Side-chain replacements in a minibinder against a DUF1993 domain-containing protein

The target is a DUF1993 domain-containing protein from Pseudomonadota.

Target sequence: MSLTMHQAAIPALTRGLNSLSAILAKAAAHAEARNIDPQVFLQARLAPDMFPLLRQAQIACDLAKGCAARLAGQEVPSYADDEIGFDDLQARIAKTLALVAGVTPAQLEGSEDRAVTLKVRGEEITFSGLGYLRNFALPNFYFHLTTAYAILRHNGLELGKPDYLGGAPASLAE

Starting binder sequence: GVKTEEELIAAEEEIEMLRDILRKMYKKGLRTSKDLRIRRLYQRLKARHFALIKQSDAFEKENPEFGGGPDSPLFRN

The predicted pose of the binder on its target:
């Protein structure tokens, strides 16, 4: 039995998005409990030249959305970057989850060989679907998830690796 | 809508003004205020903010010389 593209991509994206939602819910609750302005966390960043938490979450969603749509051979829908608070980010995550979870195994058949072209700084980069998933989409998605986690952990939230890995412990064996 | 450079500049200025207003209202808990008029005001400002961003994005897609800088957020940290 060989690994399918759907098995490699979709559960990873949905698990990561669910973990992001749970982590951000903890951040919102942490801020509320301590009467901290949510913008303190949403605008926090690990370094002056790194994106703040709000952008990290937006980009993580965009990467998951783009990955699912491109592997399915579909146009990537545009989401406006209009979020103000944590509730707006939860709405973006929910919309992204709906798109990602809606991608079926049939839609990803053959996608390992599908050409995926991204335009970056005026240059086109063309991947196979497998190369795109392995080298760009998943590593990049995890980068932004981890950065969101790290911003919050650095600012005192009681987060640990179980929060990042997500789900109940038994679900990790799946 | 946004169909000219002058309209884009005006839209971007209003987007920033609305963002600042919305952040201040959010900080004060006004999104969930018990006063219906205040909740409605917040929602109207949110809707206009969203609409302006969509118009600006559409114009920049058709006129990439006016878009953001050269660095894609997908390659920045």
């Amino acid at each position: 039995m060989s690994l399918t593209m759907h098995q490699a991509a979709i559960p990873a994206l949905t698990r990561g998005l669910n973990s992001l939602s749970a982590i951000l819910a903890k951040a919102a609750a942490h801020a509320e409990a301590r009467n901290i302005d949510p913008q303190v966390f949403l605008q926090a960043r690990l370094a002056p030249d790194m994106f703040p938490l709000l952008r990290q979450a937006q980009i993580a969603c965009d990467l998951a959305k783009g990955c699912a749509a491109r592997l399915a051979g579909q146009e990537v829908p545009s989401y406006a970057d209009d979020e103000i608070g944590f509730d707006d980010l939860q709405a973006r995550i929910a919309k992204t989850l709906a798109l990602v979870a809606g991608v079926t195994p049939a839609q990803l058949e053959g996608s390992e060989d599908r050409a995926v072209t991204l335009k970056v700084r005026g240059e086109e980069i063309t991947f196979s679907g497998l190369g795109y998933l392995r080298n760009f989409a998943l590593p990049n998605f995890y980068f932004h998830l981890t950065t969101a986690y790290a911003i919050l952990r650095h600012n005192g939230l009681e987060l640990g690796k179980p929060d990042y890995l997500g789900g109940a412990p038994a679900s990790l064996a799946e | 809508g946004v169909k000219t450079e002058e309209e884009l500049i005006a839209a971007e200025e209003e987007i920033e003004m609305l963002r600042d207003i919305l952040r201040k209202m959010y900080k004060k808990g006004l999104r969930t205020s018990k006063d219906l008029r205040i909740r409605r005001l917040y929602q109207r400002l949110k809707a206009r903010h969203f609409a302006l961003i969509k118009q600006s994005d559409a114009f920049e897609k058709e006129n990439p010389e006016f878009g953001g800088g050269p660095d894609s957020p997908l390659f920045r940290n």

All structures and outcomes here reflect how a structure prediction model sees the interface, and none comes from a laboratory measurement.

The first candidate makes two replacements in the binder, Arg31Asn in a loop and Lys46Ala in helix 2. The original residues form salt bridges with target Asp87 and Asp88, respectively. The candidate scores below the starting sequence, which remains the working design. The model cannot place it reliably, but losing the positive charges opposite two aspartates is a plausible cause. Neither replacement is tested alone.

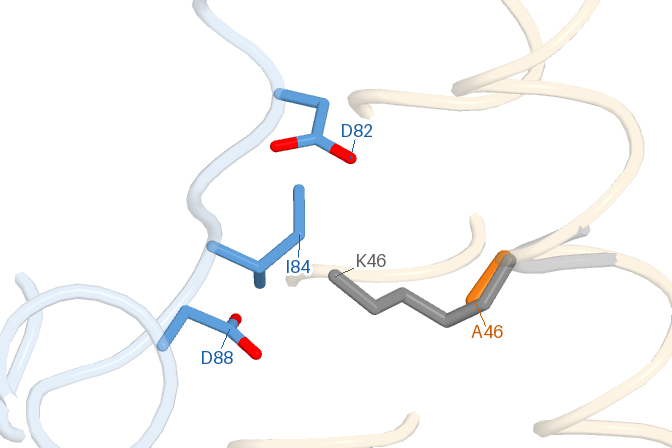
Lys46Ala is overlaid on the earlier pose near target Asp82, Ile84 and Asp88, with the old side chain gray, the new one orange and target residues blue. Dashes in these pictures mark polar contacts in a single prediction; some don't hold up in repeat predictions, and the text doesn't count them.

Ile53Val shortens a helix 2 residue that rests against target Ala80 and Asp82. By the model, this candidate is less likely to bind, and it is set aside. Its placement is uncertain, though valine may be too short to reach this target loop.

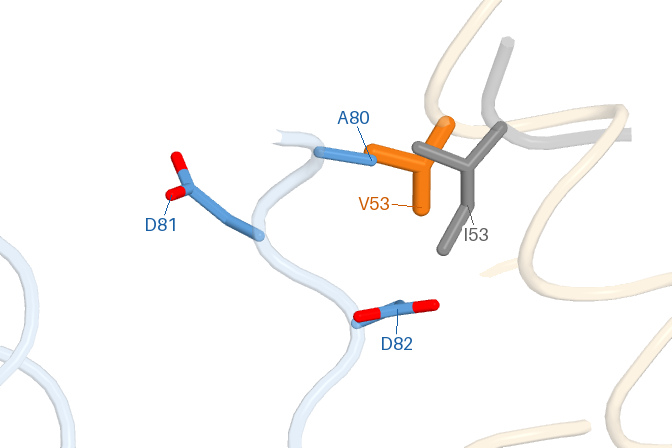
Ile53Val is shown beside target Ala80, Asp81 and Asp82.

One turn earlier, His49Trp replaces a histidine that lies against target Asp82. The candidate underperforms in silico and is dropped. No dependable arrangement emerges, so crowding by the larger ring is only a possible explanation.

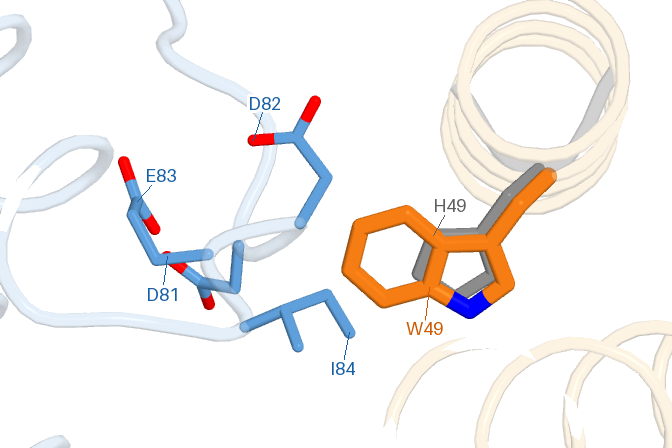
His49Trp is overlaid on the earlier pose near target Asp81, Asp82, Glu83 and Ile84.

In helix 3, Asp71Asn alters the salt-bridge partner of target Arg121. A weaker binder is expected, and Asp71 stays. The new contacts are unclear, but because asparagine is about the size of aspartate, the missing negative charge is the likely cause.

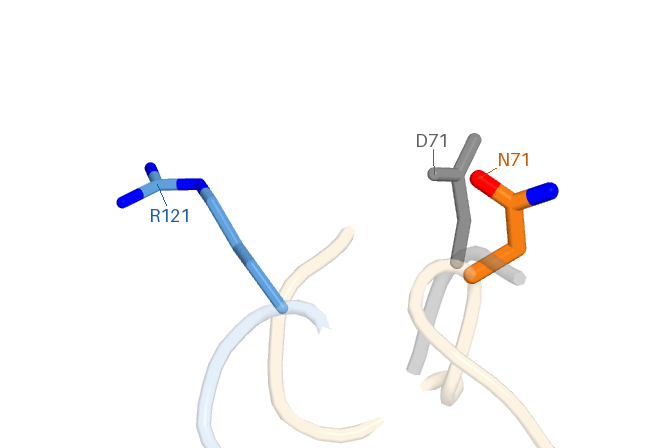
Asp71Asn is shown with target Arg121.

Arg23Leu and His49Met together change a helix 1 residue touching target Gln39 and the histidine beside target Asp82. The pair scores below the working design and is not kept. The model settles on no clear binding mode. Both replacements put nonpolar groups where the partners are polar, and either could be responsible.

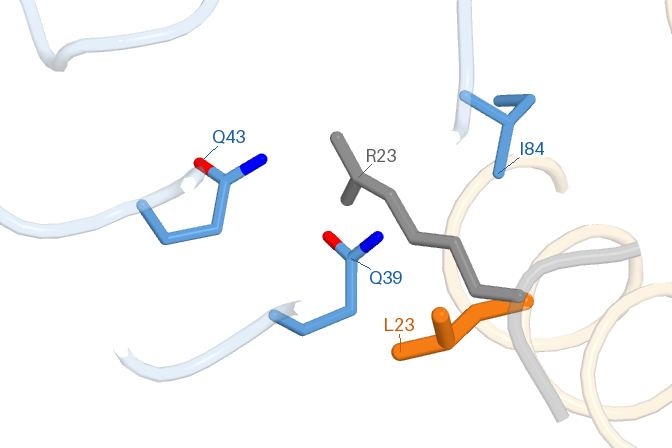
Arg23Leu is shown near target Gln39, Gln43 and Ile84.

Leu22Pro replaces a helix 1 leucine that makes a hydrophobic contact with target Ile84. The model rates this candidate less likely to bind, so it is discarded. Its position on the target is unresolved. Proline lacks the backbone amide hydrogen that a helix uses, and it may distort helix 1 while also offering less nonpolar surface.

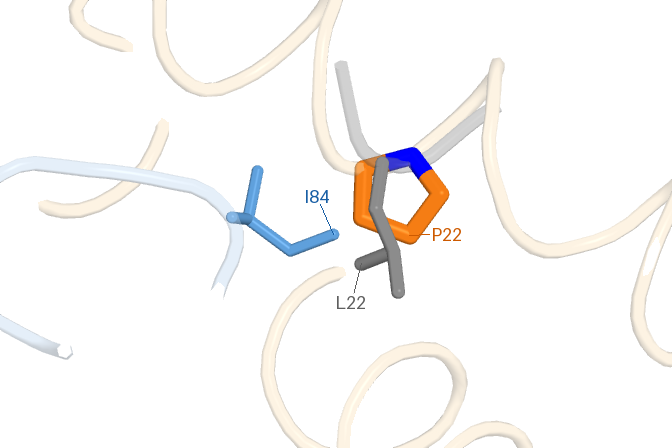
Leu22Pro is overlaid on the earlier pose beside target Ile84.

Leu22Thr exchanges the same leucine, the neighbor of target Ile84, for a small polar residue. It underperforms in silico, and Leu22 is retained. Again there are no trustworthy contacts to inspect. Threonine and proline both have less reach than leucine and suit a helix less well, so packing and helix stability are both possible reasons.

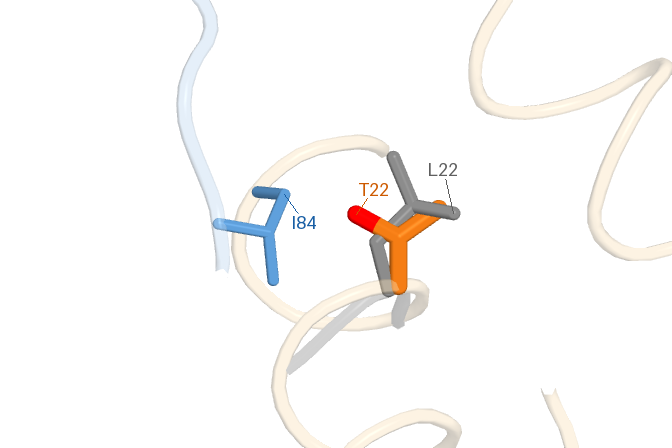
Leu22Thr is overlaid on the earlier pose beside target Ile84.

The next candidate combines Arg23Thr and Arg31His, replacing the arginine that touches target Gln39 and the one that pairs with target Asp87. It is expected to be a weaker binder and is not carried forward. Its docking is uncertain. Shorter, largely uncharged side chains may fail to maintain those contacts, although neither arginine is tested in isolation.

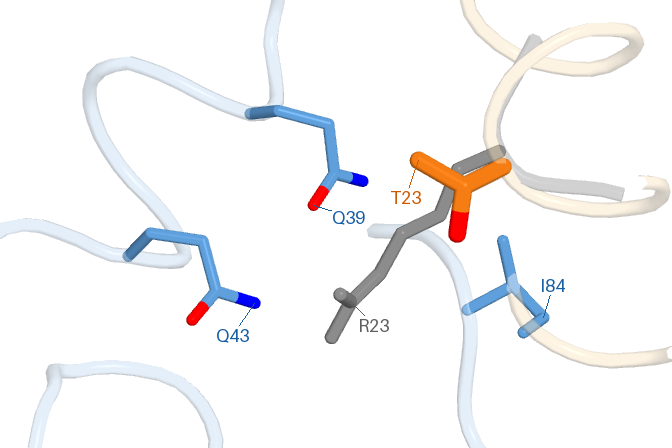
Arg23Thr is shown near target Gln39, Gln43 and Ile84.

His49Phe puts a nonpolar ring in place of the histidine against target Asp82. The candidate scores below the working design, which keeps His49. The modelled complex is too uncertain to interpret. Since tryptophan, phenylalanine and, in a paired replacement, methionine all fare worse, a compact polar side chain may suit this acidic loop better.

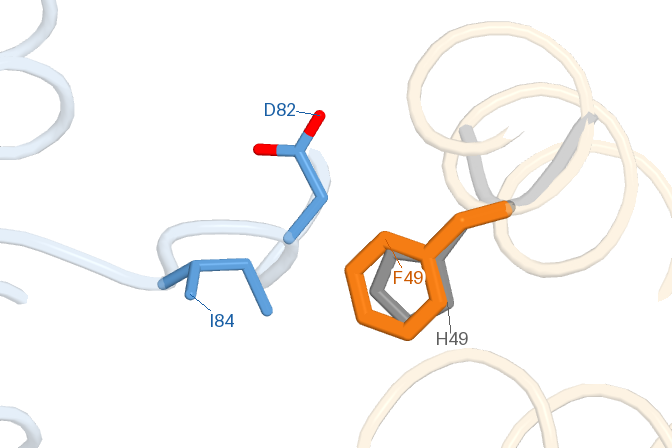
His49Phe is overlaid on the earlier pose near target Asp82 and Ile84.

In helix 3, Phe75Met removes a ring that nestles against target Val120 and Phe136. Binding becomes less likely by the model, and the phenylalanine stays. No reliable geometry is available, but flexible methionine may fill this hydrophobic patch less well than a rigid aromatic ring.

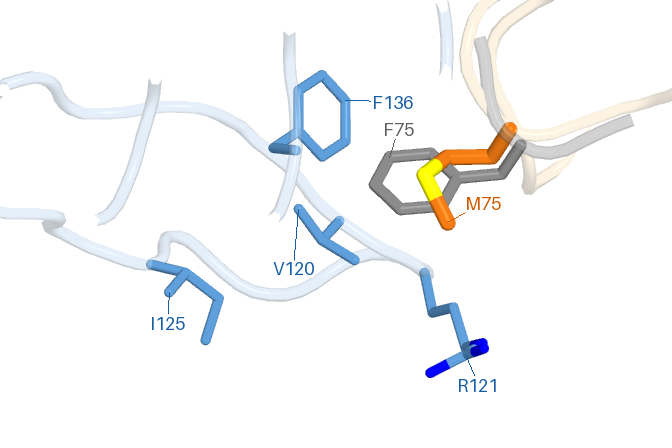
Phe75Met is shown among target Val120, Arg121, Ile125 and Phe136.

Leu74Phe changes the adjacent residue, whose side chain touches target Phe136 and whose backbone forms a hydrogen bond with target Asn140. The candidate scores about level with the working design, so Leu74 remains. Phe74 preserves the backbone bond but lies against target Ile59, Asp62 and Leu63. It appears to trade one packing arrangement for another of similar value.

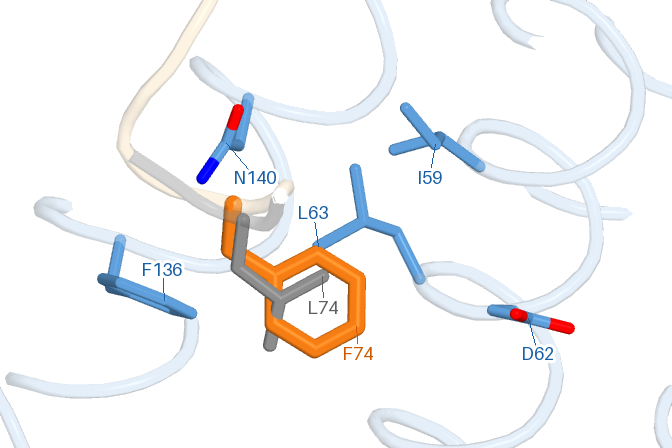
Leu74Phe is shown with target Ile59, Asp62, Leu63, Phe136 and Asn140.

Gly68Asp and Ser72Ala are made together. Gly68, in a loop, has no persistent contact with the target, while Ser72, in helix 3, only grazes target Val120. This candidate outperforms the starting sequence in silico by a wide margin and becomes the working design. Asp68 lies against target Arg121 and forms a salt bridge with it, whereas Ala72 still only brushes Val120. Nearby, binder Asp71 gains a salt bridge with target Arg70, and both Asp71 and Phe75 now reach target Leu118. The added charge pairing is a plausible cause, but alanine may also steady helix 3, and the two effects cannot be separated.

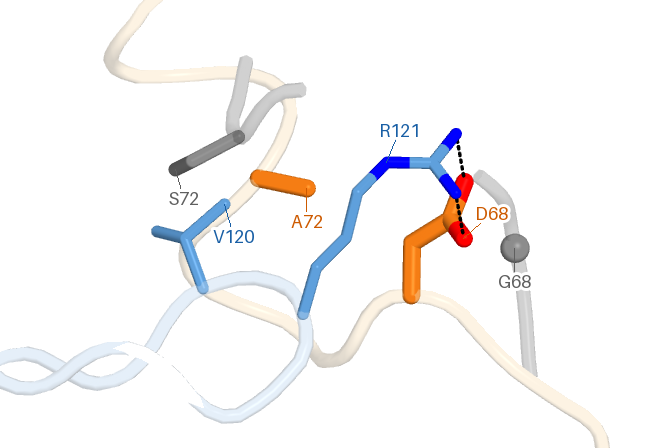
Gly68Asp and Ser72Ala are shown near target Val120 and Arg121, with the old binder overlaid on the new pose.

On this background, Lys27Leu replaces a helix 1 lysine that rests on target Asp37. The candidate is expected to be a much weaker binder and is dropped. Leu27 still touches Asp37, but binder Arg23 loses its packing against target Gln39, while binder Tyr26 loses its hydrogen bond to target Asp87 and binder Arg31 its packing there. A wholly nonpolar side chain beside the Asp37 carboxylate may be unfavorable enough to loosen this region.

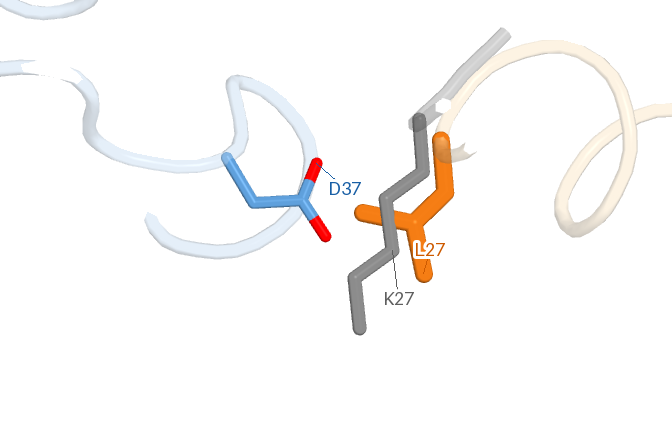
Lys27Leu is shown beside target Asp37.

Phe50Lys changes a helix 2 residue whose ring contacts target Ala80. By the model, the candidate is more likely to bind, and it becomes the working design. Lys50 lies against target Asp82, though it also comes near the like charge of target Lys95. A positive side chain probably suits the acidic loop, even though no salt bridge is seen.

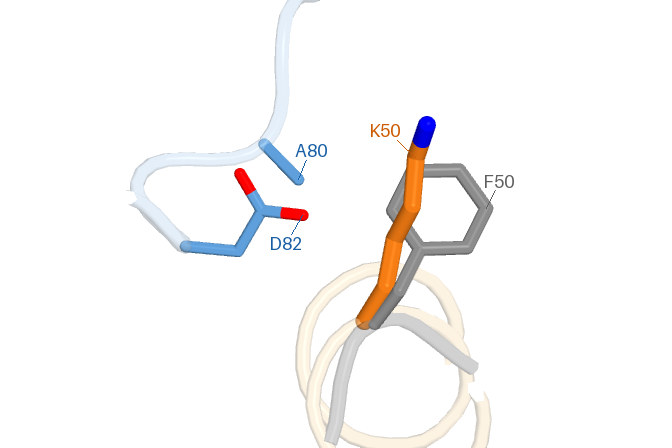
Phe50Lys is shown with target Ala80 and Asp82.

Lys27Ser puts a small hydroxyl-bearing residue in place of the lysine touching target Asp37. The candidate scores above the working design and is adopted. Ser27 forms a hydrogen bond with Asp37, binder Tyr26 gains contact with target Gln39, and binder Lys50 no longer sits close to target Lys95. Hydrogen bonds from binder Arg23 to target Gln39 and from Tyr26 to target Asp87 disappear. The latter is also lost with Leu27, so that loss alone cannot explain leucine's result. The order of serine, then lysine, then leucine suggests that this position favors polarity, and especially a direct hydrogen bond to Asp37.

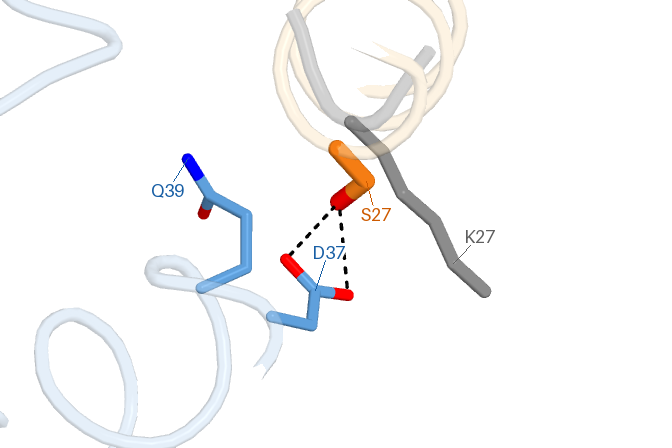
Lys27Ser is shown with target Asp37 and Gln39.

The best design overall carries Lys27Ser, Phe50Lys, Gly68Asp and Ser72Ala. It is expected to be a far stronger binder than the starting sequence, and its interface is predicted with confidence.

Final binder sequence: GVKTEEELIAAEEEIEMLRDILRKMYSKGLRTSKDLRIRRLYQRLKARHKALIKQSDAFEKENPEFGDGPDAPLFRN

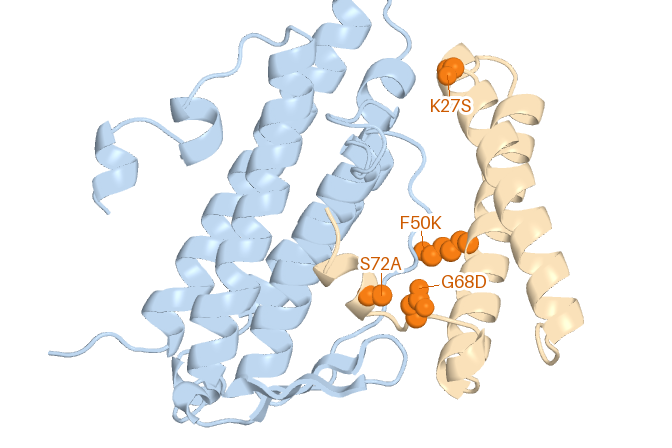
The whole final complex is shown with the target pale blue, the binder pale orange and the side chains that differ from the start as orange spheres.

The predictions favor a binder that meets the target's acidic surface with polar and positive side chains. These include Ser27 at target Asp37, His49 and Lys50 at target Asp82, and Arg31 and Lys46 at target Asp87 and Asp88, with Arg23 reaching target Gln39 and Gln43. Support for Arg23, Arg31 and Lys46 comes only from paired replacements. Hydrophobic Leu22 and Ile53 cover target Ile84 and Ala80, and Tyr26, which is never varied, adds packing around target Pro38 and Ile84.

Toward the binder's C terminus, the predictions favor acidic Asp68 and Asp71 near target Arg121 and Arg70, with Asp68 assessed only alongside Ala72. They also favor aromatic Phe75 against target Leu118, Val120, Ile125 and Phe136, while position 74 accepts leucine or phenylalanine. Binder Pro73, Arg76 and Asn77 extend this part of the interface but are untested. The model disfavors shortening Leu22 or Ile53, neutralizing Asp71, exchanging Phe75 for methionine, placing a larger hydrophobic ring at position 49 and, most markedly, putting leucine at position 27.